A tyrosine on a β-strand stands out in this site on the TPD1 protein homolog 1-like protein from Pentapetalae, where it lies among glutamines, glycines and small hydrophobic residues. The binder is a nanobody. Every structure and every verdict on binding here comes from computation, not experiment.

Target sequence: MNRIGGECSKDDVAIYQGPTEPLPDGVPTYTVQILNVCASDCSISDIHVSCGWFSSARLVNPSVFRRIYYDDCLVNDGNALGPGDGISFQYANSFPYPLSVSAVSC

Starting nanobody: QVQLQESGGGLVQAGGSLRLSCVASGRTISDMLIVWFRQAPGKERKFVAAIYLDQTTLAESVKGRFTISRDNAKNTVHLQMNSLKPEDTAVYYCHSWGFDGVHDYWGKGTQVTVSS

The predicted pose of the binder on its target:
């Protein structure tokens, strides 16, 4: 009954980003939430996000989200998100980075 | 102490409509990611819909039938469910994560029963 890896796509990972309260020195901050929105029982791992030269004036936990190459950020240290699971982090930068899912494994 | 409370469930005939509400207390809903899940008896919890700011996502099985919206003045998220089918029968839960990435919040659930 349970399906693993065969029927998921990067469209089953949703990224939500919005502004939050700036740092005291006025640097803007943004909350990012990344969610497995698969309606079946798919587990999604090795999630990569197109992120440009992503960097943050505030430390982001690297096991949650980190840039490994130009325009290639790794979600959840490559570990799987089950259906409805997600991660959340906040970063600080003068502009919001455009973030989009670039690759997943099923 | 953040709390989420669902309401609006009930018994409805197939083809009917229900409107679920998720009311937040202890925190402003406008900056929360609110996710609706549903769980039928003996089944795993399944994703239904999510809303964050102006960004919405619907499960493929409910697209065209369900809509999700937020009323910031009432600190409430709504799930409008139209063209209901017996397979939509489940307990519906609203859910959100805390900004610390560790804590999460669940409502107690509201039962939706769709009779044929």
């Amino acid at each position: 009954m349970n399906r693993i890896g065969g029927e998921c796509s990067k469209d089953d990972v949703a990224i939500y980003q919005g502004p939050t309260e700036p740092l005291p020195d006025g640097v803007p901050t943004y909350t990012v939430q990344i969610l497995n929105v698969c309606a079946s029982d798919c587990s999604i791992s090795d999630i990569h996000v197109s992120c440009g030269w992503f960097s943050s004036a505030r430390l982001v936990n690297p096991s949650v989200f980190r840039r490994i190459y130009y325009d290639d950020c790794l979600v959840n240290d490559g570990n799987a998100l089950g259906p409805g699971d997600g991660i959340s982090f906040q970063y600080a930068n003068s502009f919001p980075y455009p973030l989009s899912v670039s690759a997943v494994s099923c | 102490q953040v709390q989420l409370q669902e309401s609006g469930g009930g018994l409805v005939q197939a083809g009917g409509s229900l409107r679920l509400s998720c009311v937040a207390s202890g925190r402003t809903i406008s900056d929360m990611l609110i996710v609706w899940f549903r769980q039928a008896p003996g089944k795993e919890r399944k994703f239904v819909a999510a809303i964050y700011l102006d960004q919405t996502t619907l499960a493929e099985s409910v697209k065209g039938r369900f809509t999700i919206s937020r009323d910031n003045a009432k600190n409430t998220v709504h799930l409008q469910m139209n063209s209901l089918k017996p397979e939509d029968t489940a307990v519906y839960y609203c859910h959100s994560w805390g900004f610390d990435g560790v804590h999460d919040y669940w409502g107690k659930g509201t039962q939706v029963t769709v009779s044929s």

Numbering runs sequentially along each chain, without an antibody scheme. At the start, the target's Tyr16 is surrounded by binder Leu33 in CDR1 and Tyr52, Gln55 and Thr57 in CDR2. Nearby, binder Val35, Phe47 and Trp97 rest on the hydrophobic patch formed by target Leu35 and Val37.

Each candidate adds mutations to the reference, the best nanobody so far, and is compared with it.

## Candidate 1

What happens with p.Thr56Ile in CDR2 and p.Trp97Phe and p.Val102Met in CDR3?

Prediction: The trio is expected to boost binding, and all three mutations enter the reference. Binder Trp97 lies against target Leu35, Asp85 and Gly86, whereas Phe97 keeps to Leu35 and Gly86. Positions 56 and 102 make no lasting contact before or after. The smaller ring may suit this patch, but its contribution is not isolated.

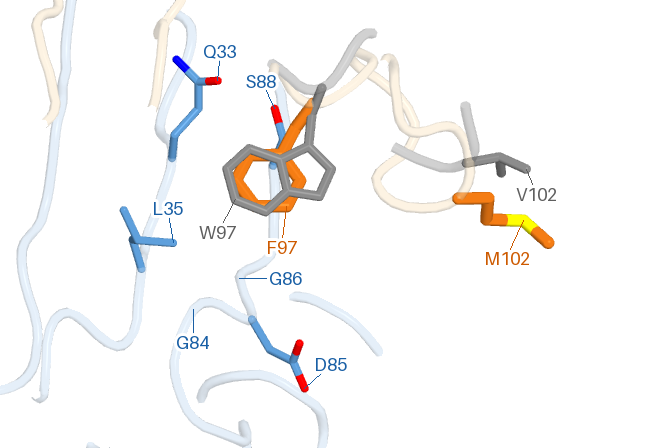
Mutations p.Trp97Phe and p.Val102Met near target Leu35, Asp85 and Gly86, with old side chains gray, new ones orange and target residues blue. Only one of the repeated predictions is pictured each time, with dashes for its possible hydrogen bonds; the text goes by what most predictions agree on, which may be fewer bonds.

## Candidate 2

How does p.Phe99His in CDR3 fare?

Prediction: Modelled binding is essentially unchanged, so the reference stands. Binder Phe99 rests on target Gln90, while histidine only grazes Thr31, Ser88 and Gln90. This polar edge seems to accept either ring.

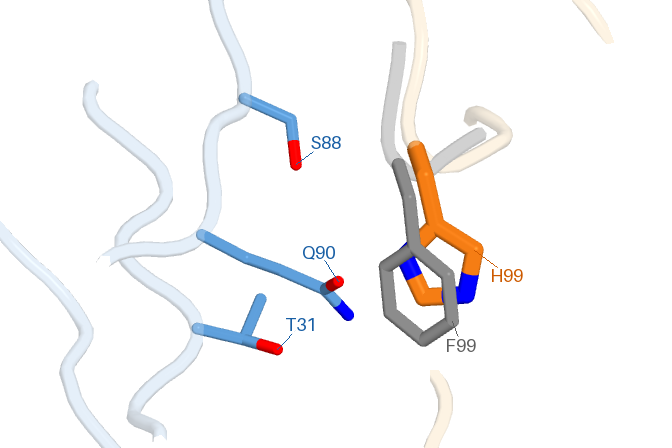
Mutation p.Phe99His beside target Thr31, Ser88 and Gln90.

## Candidate 3

What follows from p.Tyr52Asn in CDR2 with p.Phe97Gln and p.Asp100Glu in CDR3?

Prediction: These are predicted to diminish binding sharply, leaving no reliable pose. In the reference, binder Tyr52 covers target Tyr16, Gln17 and Gly18, Phe97 covers Leu35 and Gly86, and Asp100 has no stable partner. Trading both rings for polar amides probably sacrifices packing surface, though the blame cannot be divided.

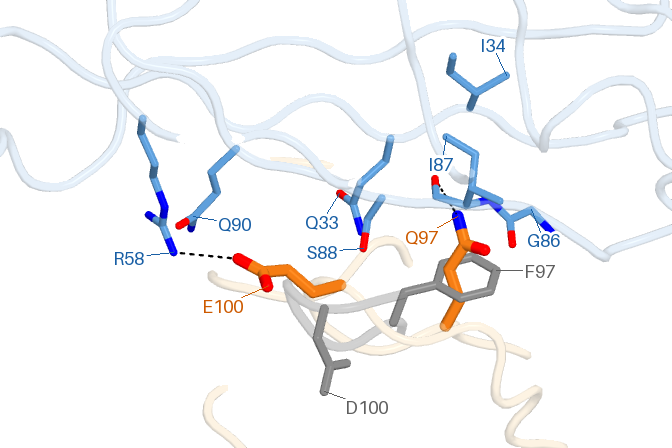
Mutations p.Phe97Gln and p.Asp100Glu near target Gln33, Gly86 and Ser88.

## Candidate 4

What does p.Thr57Ile in CDR2 do?

Prediction: This mutation alone is computed to diminish binding severely, and the nanobody no longer settles convincingly on the target. Binder Thr57 hydrogen-bonds to target Tyr16 and leans on Val37. Isoleucine is also branched, but is larger and lacks the hydroxyl, so both size and polarity may matter.

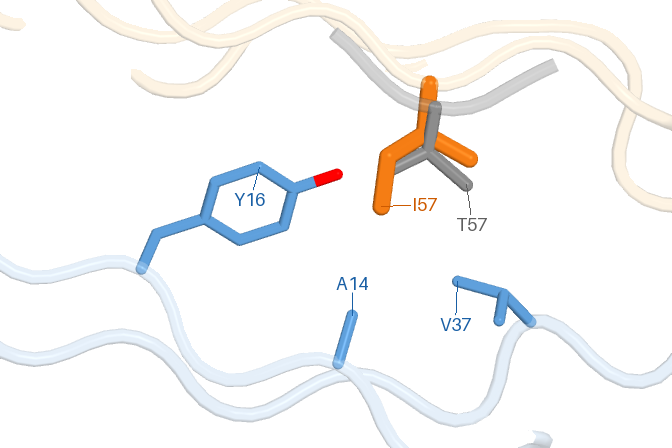
Mutation p.Thr57Ile beside target Ala14, Tyr16 and Val37.

## Candidate 5

What comes of p.Leu33Thr, p.Ala50Phe and p.Gly98Thr, one in each CDR?

Prediction: The set is expected to diminish binding greatly, with no trustworthy pose. Binder Leu33 normally sits against target Tyr16 and Gln33, while Ala50 skims Tyr16 and Gly98 skims Ser88. Threonine offers less hydrophobic surface than leucine, and enlarging the two small residues could cause crowding. Any of these might be responsible.

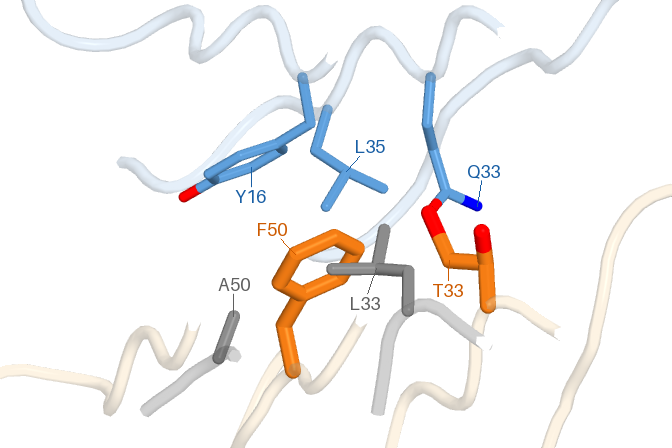
Mutations p.Leu33Thr and p.Ala50Phe near target Tyr16, Gln33 and Leu35.

## Candidate 6

How do p.Asp31Glu and p.Ile34Met in CDR1 combine with p.Leu53Glu in CDR2?

Prediction: Together they are predicted to diminish binding. Binder positions 31 and 34 stay clear of the target. Leu53 brushes target Gln17, Gly18 and Pro19, and glutamate brushes only Gly18 and Pro19, where its charge has no obvious partner. Framework Phe47 also loses its packing against target Leu35.

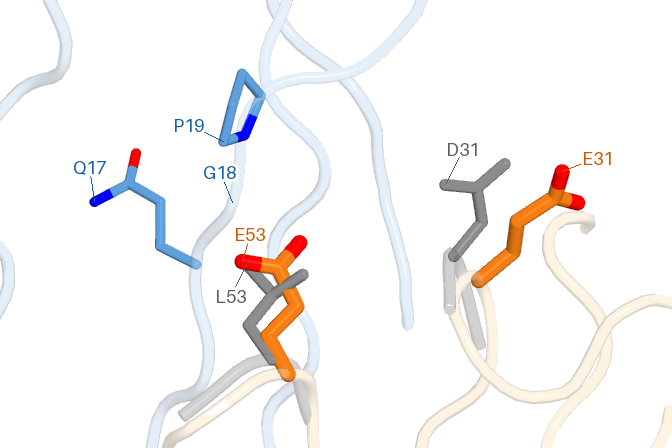
Mutations p.Leu53Glu and p.Asp31Glu, with target Gln17, Gly18 and Pro19.

## Candidate 7

What is the effect of p.Leu33Ala, p.Tyr52Asp and p.Gly98Asp, spread over the three CDRs?

Prediction: They are computed to diminish binding drastically, and the pose becomes uncertain. Binder Leu33 and Tyr52 both flank target Tyr16, so shrinking them presumably strips away much of its cover. The aspartates also bring charge to uncharged surroundings, including the spot by target Ser88 that Gly98 skims.

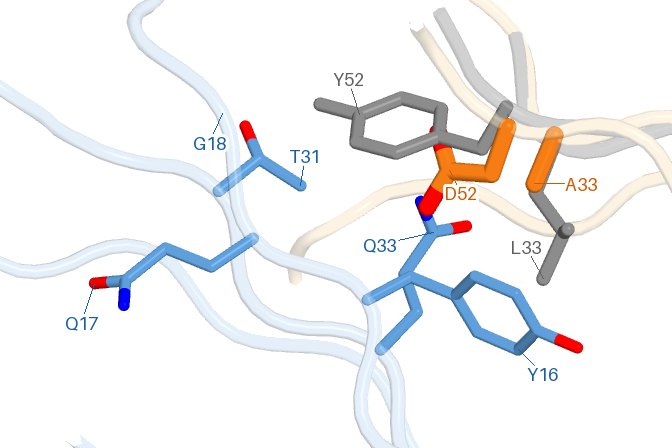
Mutations p.Tyr52Asp and p.Leu33Ala, laid onto the reference pose near target Tyr16, Gln17, Gly18 and Gln33.

## Candidate 8

Where do p.Leu33Gln, p.Leu53Met and p.Phe99Tyr, again one per CDR, lead?

Prediction: The combination is expected to diminish binding steeply, and no dependable pose emerges. The changes at binder 53, near target Pro19, and 99, on target Gln90, are chemically mild. That makes polar glutamine in place of the leucine against target Tyr16 and Gln33 a plausible but unproven cause.

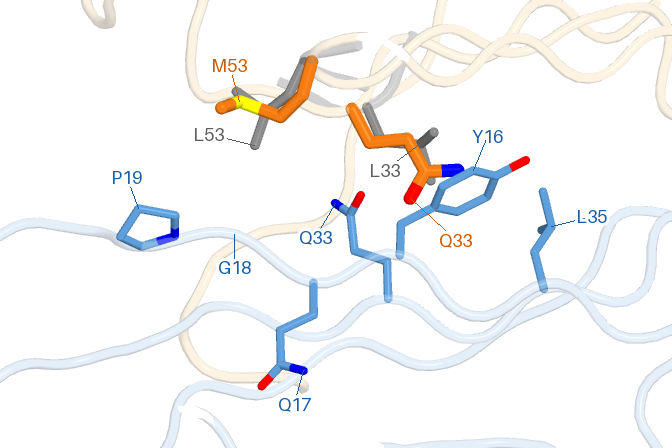
Mutations p.Leu33Gln and p.Leu53Met near target Tyr16, Pro19 and Gln33.

## Candidate 9

What about p.Leu33Ile in CDR1 with p.Leu53Trp and p.Ala59Leu in CDR2?

Prediction: This candidate is predicted to diminish binding. Binder Ile33 retains leucine's contacts with target Tyr16 and Gln33, and position 59 goes from grazing target Ala39 to packing against it. Trp53, however, loses leucine's light touch on target Gln17, Gly18 and Pro19. Extra bulk does not guarantee extra contact.

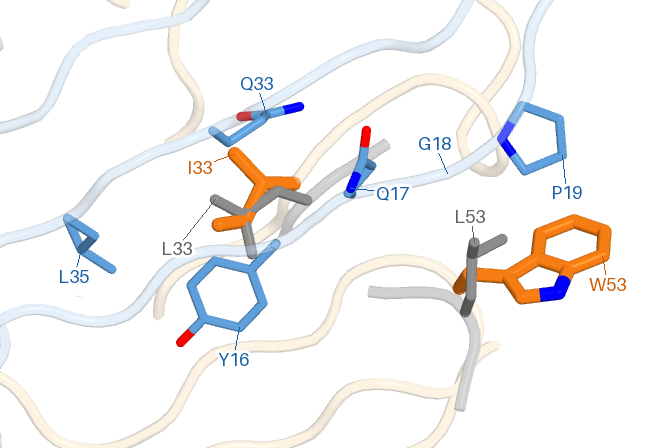
Mutations p.Leu33Ile and p.Leu53Trp, with target Tyr16, Pro19 and Gln33.

## Candidate 10

How does the nanobody respond to p.Leu33Met in CDR1 plus p.Phe99Ser and p.Asp100Gln in CDR3?

Prediction: The mutations are modelled to diminish binding. Binder Met33 adds target Leu35 to its contacts with Tyr16 and Gln33, previously free position 100 forms a backbone-to-backbone hydrogen bond with target Ser88, and Phe97 reaches target Asp85. Against that, Ser99 merely skims target Ser88 and Gln90. Losing the ring on Gln90 may outweigh the gains.

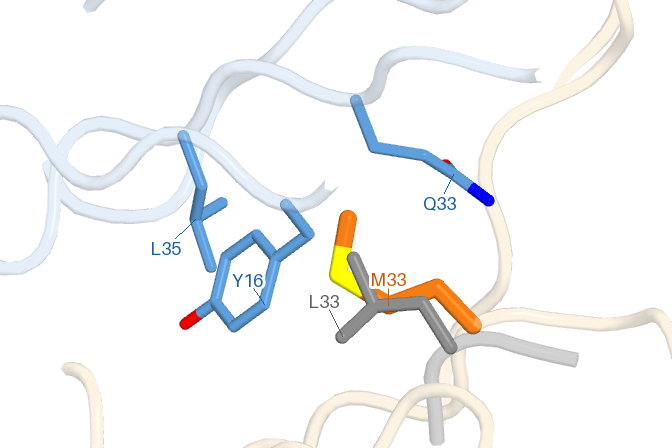
Mutation p.Leu33Met beside target Tyr16, Gln33 and Leu35.

## Candidate 11

What does p.Leu53Tyr in CDR2 bring?

Prediction: It is predicted to boost binding, and Tyr53 joins the reference. Where leucine only brushes the target, tyrosine packs against Gly18 and Pro19 and hydrogen-bonds to the Pro19 backbone. Glycine leaves the strand accessible and proline pairs well with aromatic rings. Since tryptophan makes no stable contact here, tyrosine's particular shape and hydroxyl probably matter.

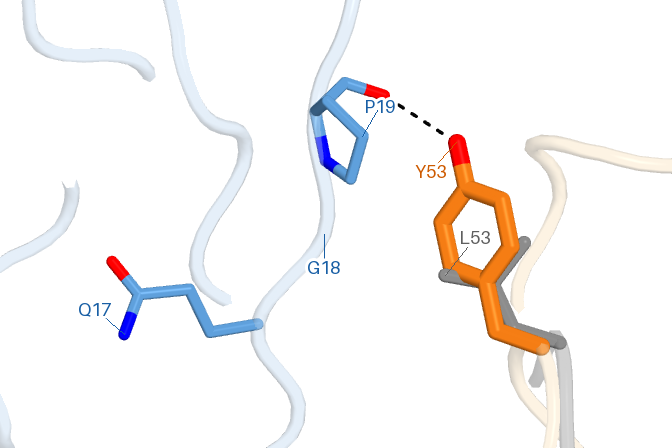
Mutation p.Leu53Tyr beside target Gln17, Gly18 and Pro19.

## Candidate 12

What results from p.Ile29Val, p.Leu58Tyr and p.Gly101Thr, in CDR1, CDR2 and CDR3 respectively?

Prediction: Computed binding stays about level, and the reference is kept. Binder positions 29 and 58 remain away from the target. Gly101 just touches target Ser88, whereas threonine lies against Ile87 and hydrogen-bonds to the Ser88 backbone. The contacts do not explain why this brings no net benefit.

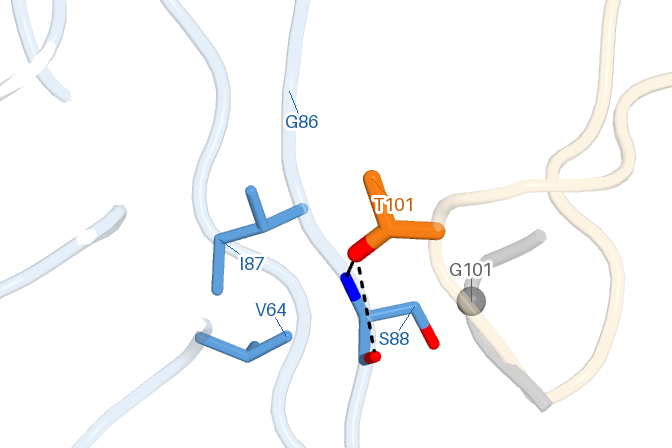
Mutation p.Gly101Thr near target Gly86, Ile87 and Ser88.

## Candidate 13

How do p.Ile29Val and p.Asp31Glu in CDR1 fare alongside p.Tyr53Glu in CDR2?

Prediction: They are expected to diminish binding substantially. Neither CDR1 position engages the target before or after. Binder Glu53 only grazes target Gly18 and Pro19, giving up tyrosine's packing and backbone hydrogen bond, which makes it the likeliest cause.

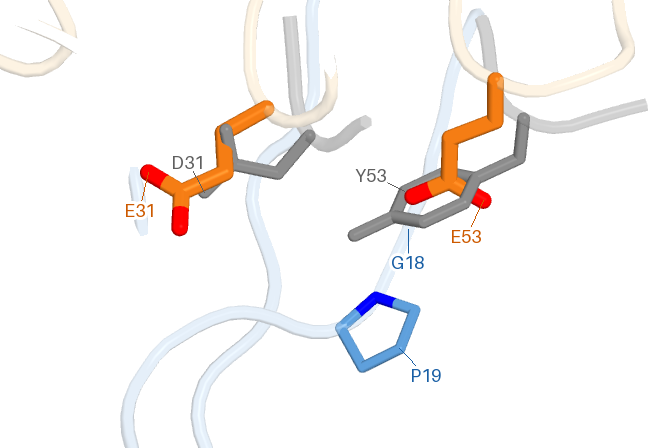
Mutations p.Tyr53Glu and p.Asp31Glu, with target Gly18 and Pro19.

## Candidate 14

What happens with p.Tyr53Asp alone?

Prediction: Aspartate is predicted to diminish binding. Short and charged, it keeps none of tyrosine's hold on target Gly18 and Pro19. A salt bridge appears elsewhere, between framework Arg45 and target Asp85, but apparently does not compensate.

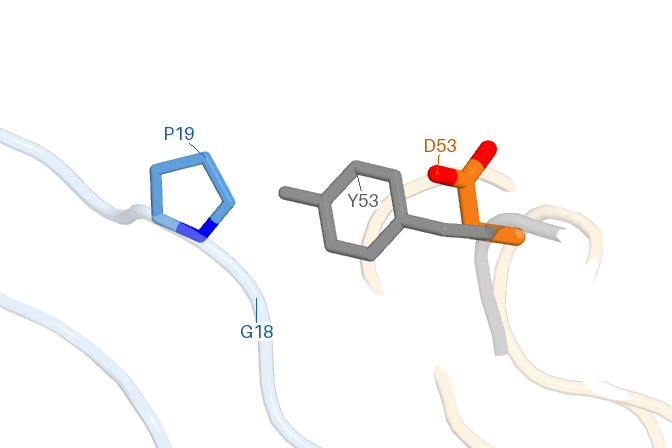
Mutation p.Tyr53Asp near target Gly18 and Pro19.

## Candidate 15

What is the effect of p.Thr57Asn in CDR2?

Prediction: The swap is computed to diminish binding heavily. Yet binder Asn57 keeps a hydrogen bond to target Tyr16 and even packs against it, so the contacts do not account for the drop. With isoleucine also faring badly, this position may need threonine's exact combination of compact shape and hydroxyl.

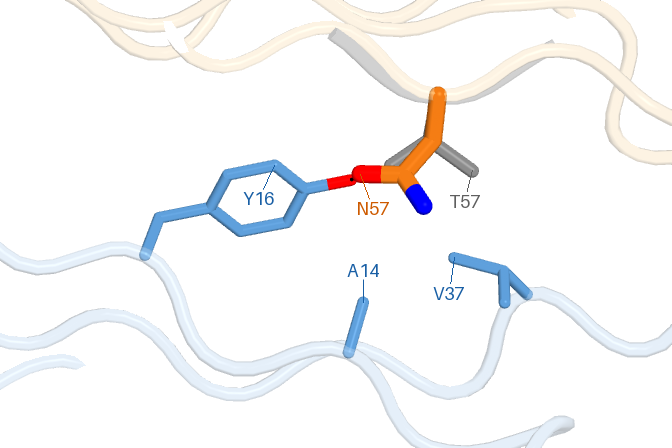
Mutation p.Thr57Asn beside target Ala14, Tyr16 and Val37.

## Candidate 16

What follows from p.Tyr53Glu in CDR2 with p.Met102Glu and p.Asp104Gln in CDR3?

Prediction: This set is modelled to diminish binding. Binder Glu53 again trades tyrosine's packing and hydrogen bond for a faint touch on target Gly18 and Pro19, while positions 102 and 104 have no steady partners either way. The drop is smaller than in candidate 13, a difference the contacts leave unexplained.

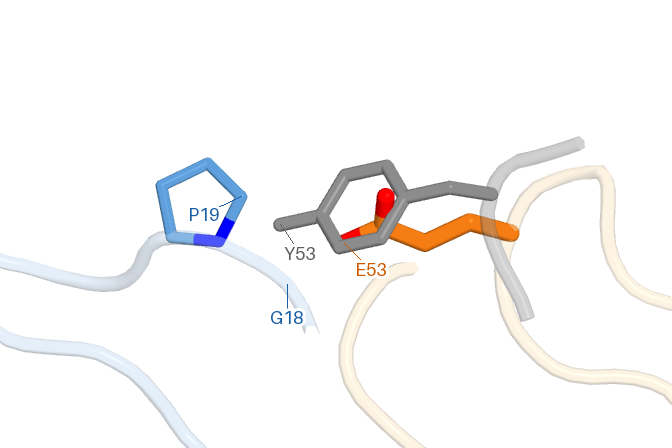
Mutation p.Tyr53Glu near target Gly18 and Pro19.

## What this target wants

The best design is candidate 11, carrying p.Leu53Tyr, p.Thr56Ile, p.Trp97Phe and p.Val102Met. It is predicted to bind better than the starting nanobody, with moderate confidence in the modelled interface.

Final nanobody: QVQLQESGGGLVQAGGSLRLSCVASGRTISDMLIVWFRQAPGKERKFVAAIYYDQITLAESVKGRFTISRDNAKNTVHLQMNSLKPEDTAVYYCHSFGFDGMHDYWGKGTQVTVSS

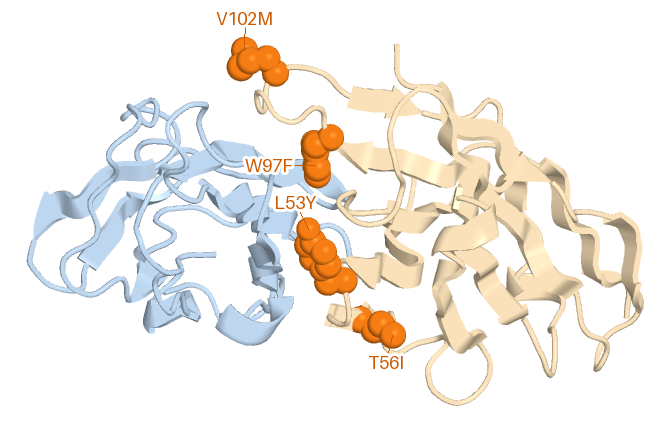
The final complex, with the target pale blue, the binder pale orange and side chains that differ from the start as orange spheres.

The predictions favor close cover of the target strand from Tyr16 to Pro19. The clearest preferences, each supported by single mutations, are binder Thr57 hydrogen-bonding to target Tyr16 and binder Tyr53 lying on Gly18 and Pro19. Around target Tyr16, the best design also keeps hydrophobic Leu33, small Ala50, aromatic Tyr52 and Gln55, which hydrogen-bonds to the target's Gln17 backbone.

Alongside, uncharged packing prevails: binder Val35, Phe47 and Phe97 meet target Leu35, and framework Phe37 meets target Gly84. At binder 99, by target Gln90, phenylalanine and histidine serve about equally. Framework Glu44 sits near the like-charged target Asp41, a possible weakness that remains untested.

The predictions argue against acidic residues at binder 53 and against isoleucine or asparagine at 57. More tentatively, because these changes come only in combinations, they disfavor small or polar replacements at 33, 52 and 97 and added bulk at 50 and 98. Extra contacts alone are an unreliable guide to predicted binding.